# An antibody Fv against a sigma factor-like helix-turn-helix protein

The most distinctive residue of this site is an aspartate at the end of a helix, just before a glycine, with a glutamate beside it. The target is a sigma factor-like helix-turn-helix protein from Flavobacteriaceae, a fold best known for binding DNA.

Target sequence: MKTYSYDVPQDIFIRYQKAFEQVLDARHYEILRLRVEDGLGFSEIAKLYGLSTEYIRQCAELTFETLEQTGYVGKRVISK

That aspartate is Asp38, followed by Gly39 and Leu40. Around it lie the acidic Glu30 and Glu37, a lone basic Arg33, and a greasy strip including Leu34 and Leu48. Gln10 and Ile14 form a further edge.

The binder is an antibody Fv with a heavy chain (HC) and a light chain (LC), each numbered sequentially from its first residue.

Starting sequences: VH: EVQLVESGGGLVQPKGSLKLSCAASGFTNDDYRMNWVRQAPGKGLEWVARIFTELIAYVTYYADSVKDRFTISRDDSQSMLYLQMNNLKTEDTAMYYCVRRNGNYWGQGTSVTVSS VL: DIQMTQSPASLSASVGETVTITCRASGNVDNNLAWFQQKQGKSPQLLVYNTYYLKDGVPSRFSGSGSGTQYSLKINSLQPEDFGSYYCQHNKGLAKTFGGGTKLEIK

The predicted pose of the binder on its target:
Amino acid sequence: MKTYSYDVPQDIFIRYQKAFEQVLDARHYEILRLRVEDGLGFSEIAKLYGLSTEYIRQCAELTFETLEQTGYVGKRVISK
Amino acid sequence: EVQLVESGGGLVQPKGSLKLSCAASGFTNDDYRMNWVRQAPGKGLEWVARIFTELIAYVTYYADSVKDRFTISRDDSQSMLYLQMNNLKTEDTAMYYCVRRNGNYWGQGTSVTVSS
Amino acid sequence: DIQMTQSPASLSASVGETVTITCRASGNVDNNLAWFQQKQGKSPQLLVYNTYYLKDGVPSRFSGSGSGTQYSLKINSLQPEDFGSYYCQHNKGLAKTFGGGTKLEIK
Repeated sequence: MKTYSYDVPQDIFIRYQKAFEQVLDARHYEILRLRVEDGLGFSEIAKLYGLSTEYIRQCAELTFETLEQTGYVGKRVISK
Repeated sequence: EVQLVESGGGLVQPKGSLKLSCAASGFTNDDYRMNWVRQAPGKGLEWVARIFTELIAYVTYYADSVKDRFTISRDDSQSMLYLQMNNLKTEDTAMYYCVRRNGNYWGQGTSVTVSS
Repeated sequence: DIQMTQSPASLSASVGETVTITCRASGNVDNNLAWFQQKQGKSPQLLVYNTYYLKDGVPSRFSGSGSGTQYSLKINSLQPEDFGSYYCQHNKGLAKTFGGGTKLEIK
């Protein structure tokens, strides 16, 4: 069973963060910043927002898909 | 030009209170996480508190050494960051710095001395 | 909480030498590691963020490296303006913790 990484690479975020701020929903951009700049996992971010971990994970996946559609990232296989 | 200017430091007795302020300019304050960092005379840096943005309801987090005694807050309409310090101890004596985000900008600091 | 152990605490070196300062974290910080410089009587300034990335305006003679629990700051060809104190800081999670500092003195 294939699974994919939906993590935005740290170097890609640092290089394009101003563009990402303009193309992403503000909450989705902040979640991305929390993951890259603060090293927070989904459960920690969920606690900050008072939301479920699954909801935060879905926000991160939507962010990745948006950035993939605009050409900034590509899916990477993390298990085969 | 980004500027951070701290004020409100001074001499205070143990168990006393003091409120520090930081005036921010040159950026839209509500877009950035803010911190207080302190440095005791002749010692290293110690992170004190952080406050996030309106997007996550201004969540705060504190170093254990100041938890329940210090309160970080902000007023984005006036571009201000605050540190309310209660029940002060001599070990709180330090230069206090206002720090933006990941430390990309620092103020020049305001000095607090807690002494009987 | 993740603790940072910075070494050495002090270091004497001459202009033109290359020096390395290290930090060890008590747990994995996933490259969420910054380096700061503080010159005598001045506020600290950011040098390196996320292990490898120089803040704009920082000379290329500074470089950061590491992963997991082990991180280093290297300063090639020391200049007179490089003497002062250096601090690492982890940014993993909600707490931020500085290392104890390294005082870099002219020999």

In the starting model, HC Arg33 and HC Arg50 paired with Asp38, HC Phe52 lay on Leu34, and the light chain covered Gln10, Ile14 and Gly39. Structures and outcomes alike are computed, not measured: each effect is a comparison of interface scores between predicted complexes. Every mutant was compared with the incumbent, the best design up to that point.

## 1. HC Val59Ile

The mutant carried HC Val59Ile, in CDR-H2, and scored level with the incumbent. Val59 had only skirted the target's Leu48, whereas Ile59 rested firmly against it. Elsewhere, HC Arg33 lost its contact with Leu34. The larger hydrophobic side chain suited a leucine, but that gain was probably offset by the loss. Val59 stayed.

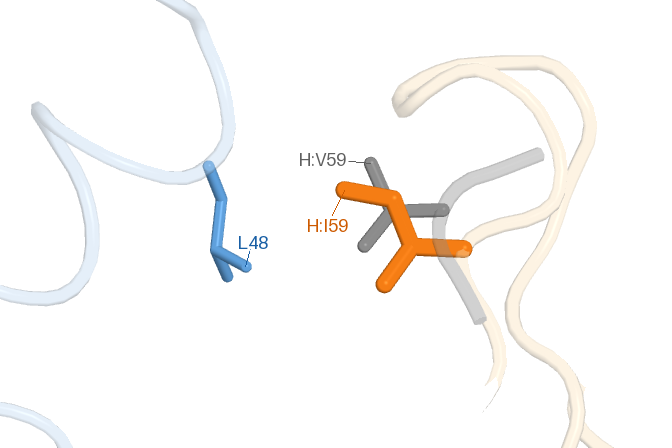
HC Val59Ile beside the target's Leu48, with the old side chain in gray, the new one in orange and the target residue in blue. In every panel, a dashed line is a polar contact in that particular model; a bond that most other predictions lack is treated as absent in the text.

## 2. HC Ala57Asn

With HC Ala57Asn, also in CDR-H2, the mutant came out ahead of the incumbent in the prediction. Ala57 had made no steady contact, while Asn57 came lightly up to Leu48 and Tyr49. Nearby, HC Leu55 and HC Ile56 both settled against Glu30, and Ile56 also reached Leu34. HC Arg101 gave up a hydrogen bond to Gln17. A longer, polar side chain probably gave this position a reach that alanine lacked. Asn57 was carried forward.

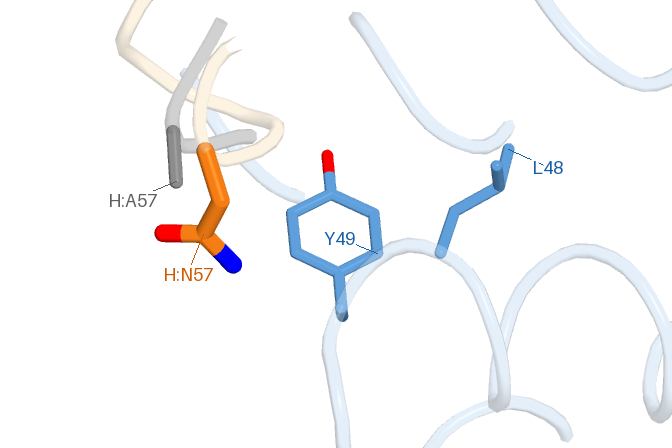
HC Ala57Asn near the target's Leu48 and Tyr49.

## 3. HC Arg33Tyr

This mutant replaced the CDR-H1 arginine, HC Arg33Tyr, and ranked worse than the incumbent. The binder's Arg33 had formed salt bridges with Glu37 and Asp38 and lain against Leu34, despite sitting near the target's own, like-charged Arg33. Tyr33 could not be placed reliably. The likely cost was charge, since tyrosine cannot form salt bridges with the two acids. Arg33 was kept.

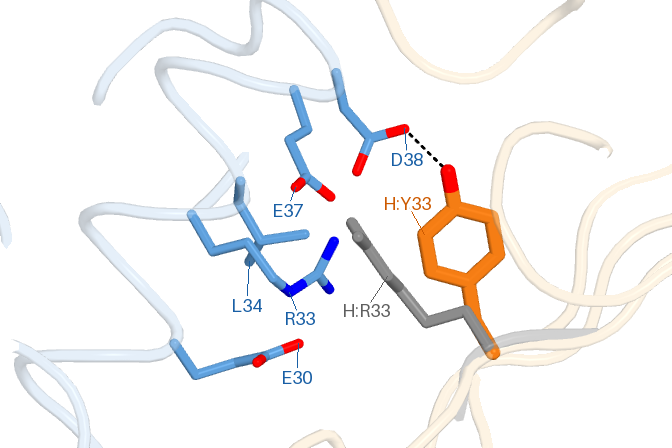
HC Arg33Tyr with the target's Glu30, Arg33, Leu34, Glu37 and Asp38.

## 4. HC Arg101Glu

Here the change was HC Arg101Glu, in CDR-H3, and the modelled interface neither improved nor deteriorated to speak of. Arg101 had held a salt bridge with Glu37 while sitting near the target's Arg33; Glu101 made no steady contact. HC Phe52 also lost Leu48, and the LC Asn50 side chain lost its hydrogen bond to the backbone of Val36. So many losses would suggest a poorer result, and the contacts do not explain why none appeared. The incumbent kept Arg101.

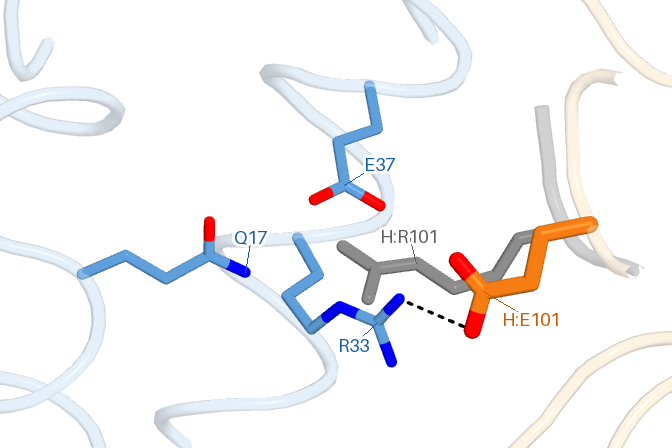
HC Arg101Glu with the target's Gln17, Arg33 and Glu37.

## 5. LC Gly93Lys and LC Leu94Ala

Two neighboring CDR-L3 changes, LC Gly93Lys and LC Leu94Ala, were made together, and the mutant scored far below the incumbent. Gly93 had shared a backbone-to-backbone hydrogen bond with Asp38, and Leu94 had covered Leu40 and Leu48. Neither replacement had a dependable position in the model. Alanine offers less hydrophobic surface than leucine, and lysine brings bulk where there was none, but the pair cannot be split into separate effects. Both original residues stayed.

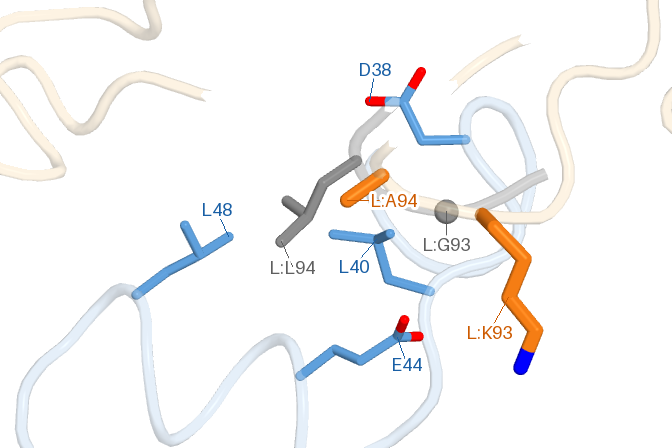
LC Gly93Lys and LC Leu94Ala with the target's Asp38, Leu40, Glu44 and Leu48.

## 6. HC Asp31Tyr

HC Asp31Tyr, in CDR-H1, gave a mutant that ranked about equal to the incumbent. Asp31 had formed a salt bridge with the target's Arg33, and Tyr31 came only marginally near that residue. Losing an opposite-charge pair would be expected to hurt, and the contacts show nothing that made up for it. Asp31 remained in the incumbent.

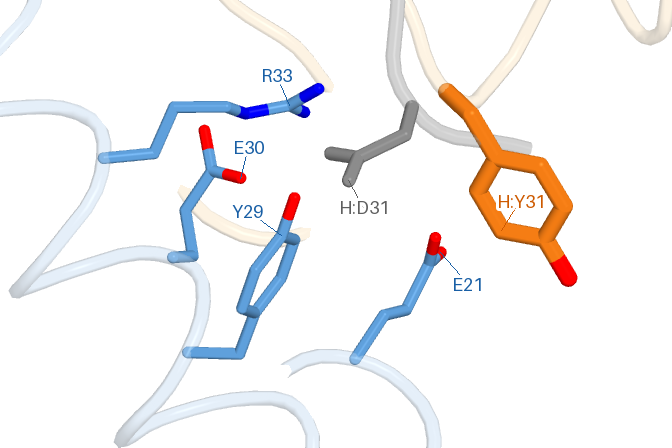
HC Asp31Tyr with the target's Glu21, Tyr29, Glu30 and Arg33.

## 7. HC Phe52Asn and LC Leu94Tyr

This mutant joined HC Phe52Asn, in CDR-H2, to LC Leu94Tyr, in CDR-L3, and it came out far behind in the prediction. Phe52 had lain on Leu48, and Leu94 on both Leu40 and Leu48. Neither new side chain was placed with confidence. Asparagine is a poor substitute for phenylalanine against a leucine, which may account for part of the drop, though the two changes were not separated. Neither was kept.

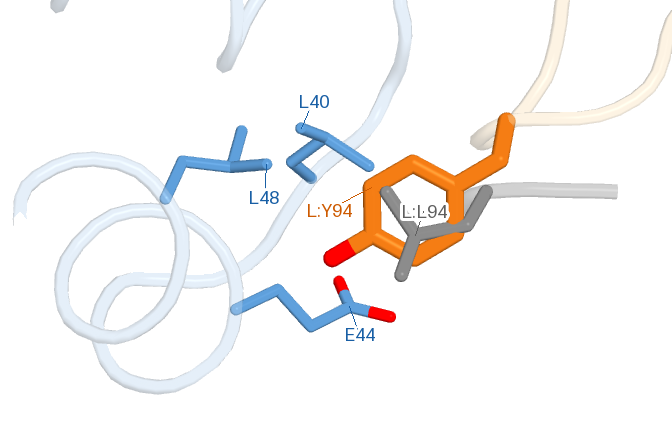
LC Leu94Tyr with the target's Leu40, Glu44 and Leu48.

## 8. LC Asn50Arg

The single change LC Asn50Arg, in CDR-L2, left the modelled interface much deteriorated. The Asn50 side chain had hydrogen-bonded to Gln10 and to the backbone of Val36, while also touching Gln10. Arg50 had no trustworthy position. Arginine is much larger than asparagine, so it probably did not fit the same small polar space. Asn50 stayed in place.

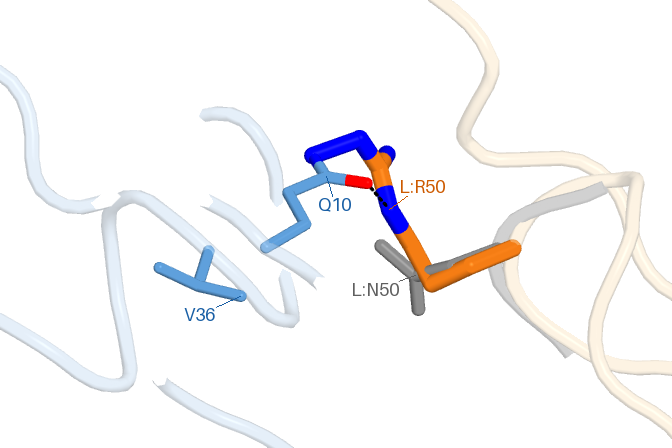
LC Asn50Arg with the target's Gln10 and Val36.

## 9. HC Tyr32Trp

In CDR-H1, HC Tyr32Trp produced a mutant that ranked better than the incumbent. Neither Tyr32 nor Trp32 made steady contact with the target, so any benefit was indirect. HC Asn102 gained a hydrogen bond to Asp38, and HC Arg33 lost its contact with Leu34. The larger aromatic ring may have steadied the binder's own loops, though the contacts cannot confirm it. Trp32 joined Asn57 in the incumbent.

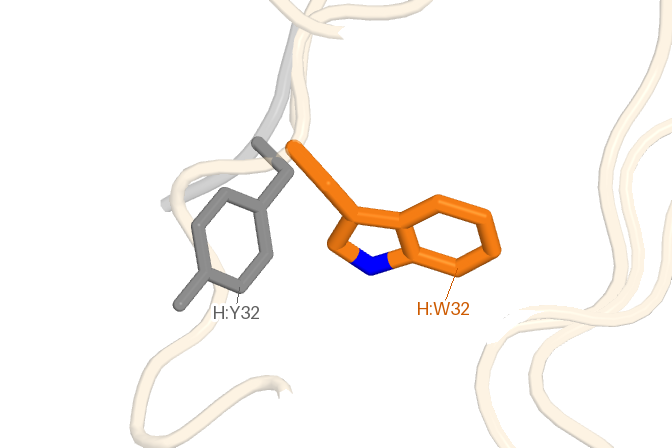
HC Tyr32Trp, with no target residue close enough to be drawn.

## 10. LC Asn91His

LC Asn91His, in CDR-L3, yielded a mutant that scored far below the incumbent. Asn91 had only brushed Glu37, Asp38 and Gly39, while the His91 side chain gained a hydrogen bond to the backbone of Glu37. Against that, HC Phe52 lost Leu48, HC Asn102 lost its bond to Asp38, and LC Asn50 lost its bond to Gln10. The bulkier histidine probably disturbed its surroundings more than its new bond repaid. Asn91 was retained.

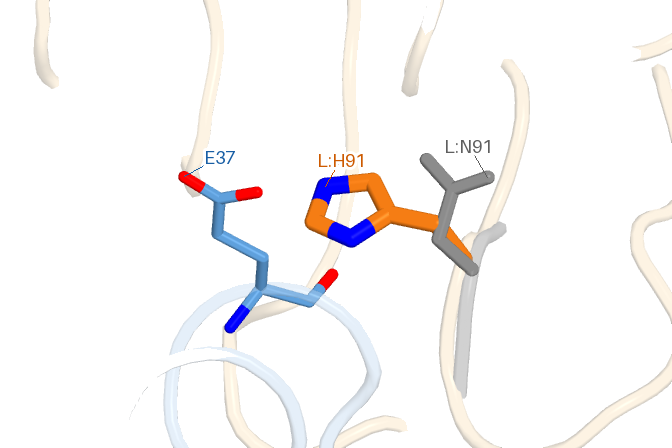
LC Asn91His with the target's Glu37.

## 11. HC Arg101Tyr

A second change at this CDR-H3 position, HC Arg101Tyr, ranked worse than the incumbent. The salt bridge from Arg101 to Glu37 gave way to a hydrogen bond and close contact between Tyr101 and the same glutamate. LC Asn91 also gained hydrogen bonds to Asp38 and the backbone of Glu37. However, HC Asp31 no longer touched Arg33, HC Phe52 lost Leu48, and HC Leu55 lost Glu30. Missing charge alone is a weak explanation, because Arg101Glu had lost the same salt bridge at no clear cost; the bulky aromatic ring may have been the difference. Arg101 stayed.

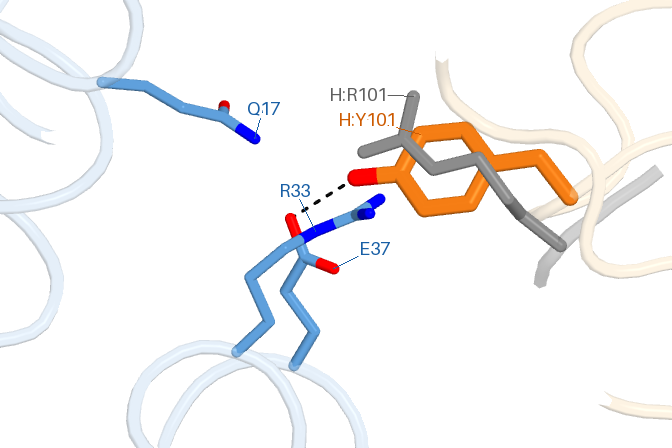
HC Arg101Tyr with the target's Gln17, Arg33 and Glu37.

## 12. HC Phe52Pro and HC Asn57Lys

Two CDR-H2 changes, HC Phe52Pro and HC Asn57Lys, were combined, and the mutant fell far behind the incumbent in the prediction. Phe52 had covered Leu34 and Leu48, and the Asn57 side chain had hydrogen-bonded to the backbone of Leu48 and Tyr49. Neither replacement was placed dependably. Proline offers much less hydrophobic surface than phenylalanine, a plausible contributor, but the shares of the two changes remain unknown. Phe52 and Asn57 were kept.

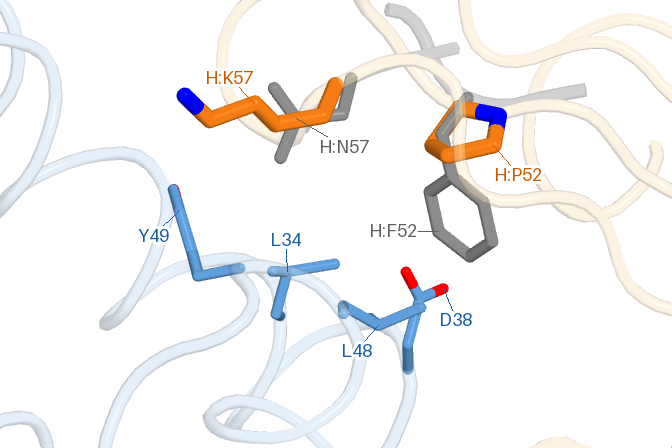
HC Asn57Lys and HC Phe52Pro with the target's Leu34, Asp38, Leu48 and Tyr49.

## 13. HC Asp31Tyr and LC Lys92Ser

HC Asp31Tyr returned, now on the Trp32 background and paired with LC Lys92Ser in CDR-L3, and the modelled interface deteriorated greatly. Asp31 had paired with the target's Arg33, though near the like-charged Glu30; Tyr31 kept only a hydrogen bond from its own backbone to Arg33. The Lys92 side chain had hydrogen-bonded to the backbone of Gly39, while Ser92 merely approached Asp38. LC Asn32 gained a bond to Gln10, but HC Phe52 and HC Ile56 both lost Leu48, and Ile56 also lost Glu30. Serine is probably too short to replace lysine's reach, though this mutant alone could not apportion the loss. Neither change was adopted.

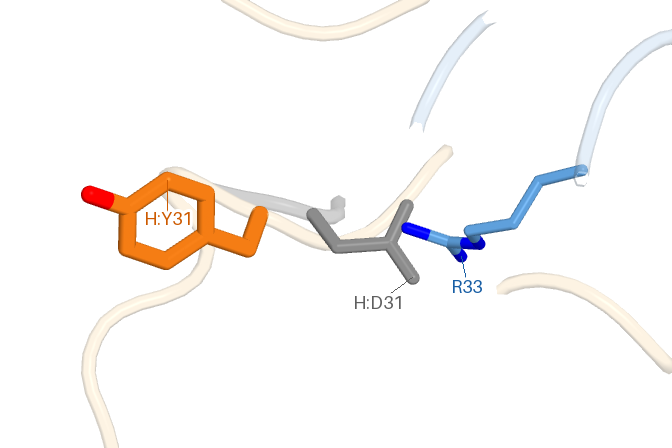
HC Asp31Tyr with the target's Arg33.

## 14. HC Asp31Tyr

On the same incumbent, HC Asp31Tyr was modelled alone, and the mutant ranked worse. The salt bridge to Arg33 was again replaced by a backbone hydrogen bond, while HC Leu55 lost Glu30 and HC Asn102 lost Asp38. Losing the negative charge opposite Arg33 probably mattered here, although the same change had made no clear difference before Trp32 was present. The drop was smaller than in the paired mutant, which suggests that Lys92Ser added harm of its own. Asp31 stayed.

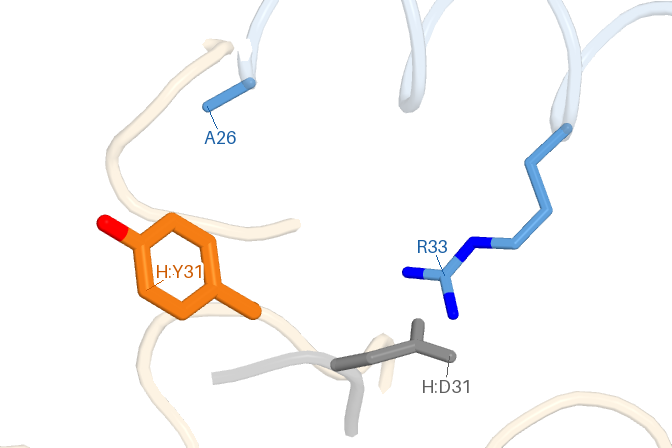
HC Asp31Tyr with the target's Ala26 and Arg33.

## 15. HC Arg33Glu

HC Arg33Glu reversed the charge at this CDR-H1 position, and the mutant scored below the incumbent. Arg33 had formed salt bridges with Glu30, Glu37 and Asp38. Glu33 paired instead with the target's Arg33 but sat near the like-charged Asp38. HC Arg101 gained a hydrogen bond to Gln17, while HC Asp31 lost its salt bridge to Arg33 and HC Leu55 lost Glu30. A negative side chain probably suits this acidic patch poorly, even with one arginine to pair with. Arg33 was kept.

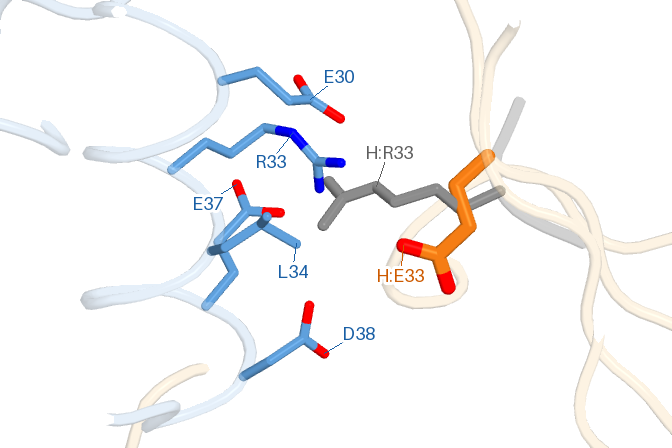
HC Arg33Glu with the target's Glu30, Arg33, Leu34, Glu37 and Asp38.

## 16. HC Leu55Met and HC Ile56Gln

Adjacent CDR-H2 changes, HC Leu55Met and HC Ile56Gln, were made together, and the mutant ranked better than the incumbent. Leu55 had touched only Glu30; Met55 also reached Ala26 and Tyr49. Ile56 had lain against Glu30, Leu34 and Leu48; Gln56 kept both leucines and added contact and a hydrogen bond with Tyr49. HC Arg33 regained Leu34, while LC Leu94 lost Leu48. Glutamine's polarity plausibly helped beside the tyrosine, but the two changes were not separated. Both were carried forward.

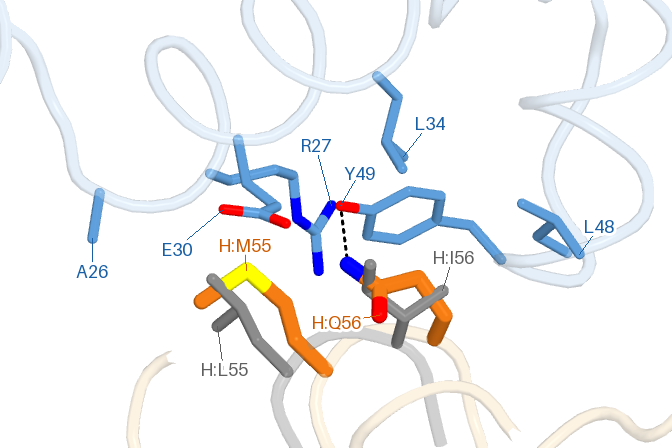
HC Ile56Gln and HC Leu55Met with the target's Ala26, Arg27, Glu30, Leu34, Leu48 and Tyr49.

## 17. HC Asn102Lys

With HC Asn102Lys, in CDR-H3, the mutant came out far behind the incumbent in the prediction. The Asn102 side chain had hydrogen-bonded to Asp38 and to the backbone of Glu37, but Lys102 made no steady contact. HC Arg33 and HC Gln56 lost Leu34, and HC Arg101 lost its salt bridge with Glu37. Since a positive charge might be expected to suit these acids, lysine's greater size is the likelier problem. Asn102 stayed.

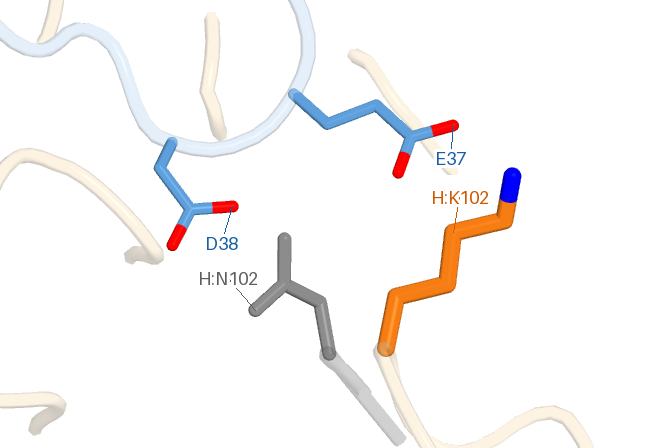
HC Asn102Lys with the target's Glu37 and Asp38.

## 18. LC Lys92Pro

LC Lys92Pro, in CDR-L3, gave a mutant that ranked far worse than the incumbent. The Lys92 side chain had hydrogen-bonded to the backbone of Gly39, and Pro92 had no reliable position. Proline's side chain has no polar group with which to replace that bond, a probable part of the loss. Lys92 was retained.

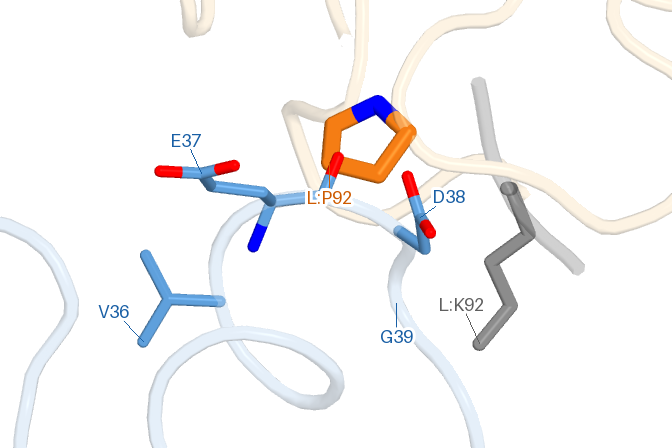
LC Lys92Pro, laid onto the earlier design's pose, with the target's Val36, Glu37, Asp38 and Gly39.

## The final design

The overall best was the mutant with HC Tyr32Trp, HC Leu55Met, HC Ile56Gln and HC Ala57Asn. It ranked far better than the starting design, and its interface was modelled with confidence. Whether it binds is unknown.

Final sequences: VH: EVQLVESGGGLVQPKGSLKLSCAASGFTNDDWRMNWVRQAPGKGLEWVARIFTEMQNYVTYYADSVKDRFTISRDDSQSMLYLQMNNLKTEDTAMYYCVRRNGNYWGQGTSVTVSS VL: DIQMTQSPASLSASVGETVTITCRASGNVDNNLAWFQQKQGKSPQLLVYNTYYLKDGVPSRFSGSGSGTQYSLKINSLQPEDFGSYYCQHNKGLAKTFGGGTKLEIK

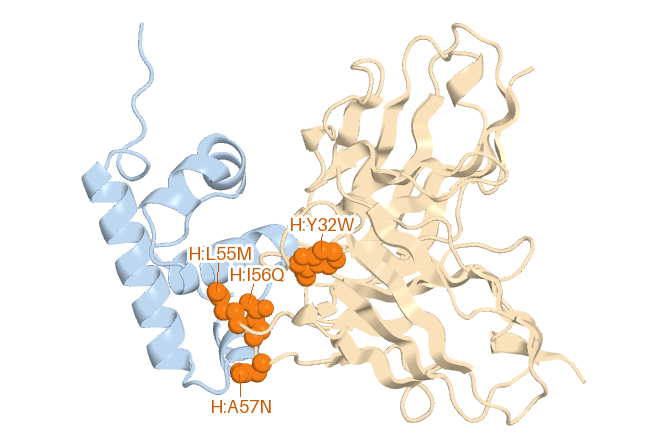
The whole final complex, with the target in pale blue, the binder in pale orange and the side chains that differ from the start as orange spheres.

## What this target wants from a binder

The predictions favored a positive side chain facing Glu37 and Asp38. At HC 33, arginine outranked both tyrosine and glutamate. HC Arg50 also paired with Asp38 but was never varied. HC 101 was more forgiving of lost charge: glutamate matched arginine there, while tyrosine ranked worse. Opposite the target's Arg33, aspartate at HC 31 was the safer choice, since tyrosine was neutral on one background and worse on another.

Small polar side chains were favored where the binder met Gln10 and the helix end. Asparagine at HC 102, LC 50 and LC 91 outranked the single larger replacement tried at each, by a wide margin. LC Lys92 also appeared important for reaching Gly39: proline alone was far worse, and serine probably harmful.

Along Leu34, Leu48 and Tyr49, the predictions favored a mixed surface: asparagine at HC 57, and methionine and glutamine together at HC 55 and 56. Valine and isoleucine were equivalent at HC 59. HC Phe52, LC Gly93 and LC Leu94 are best left alone, though more tentatively, because they were changed only in pairs. Tryptophan at HC 32 was favored without touching the target.

The things to avoid, on these predictions, are negative charge at HC 33, bulk in place of the small asparagines, and the loss of the lysine at LC 92.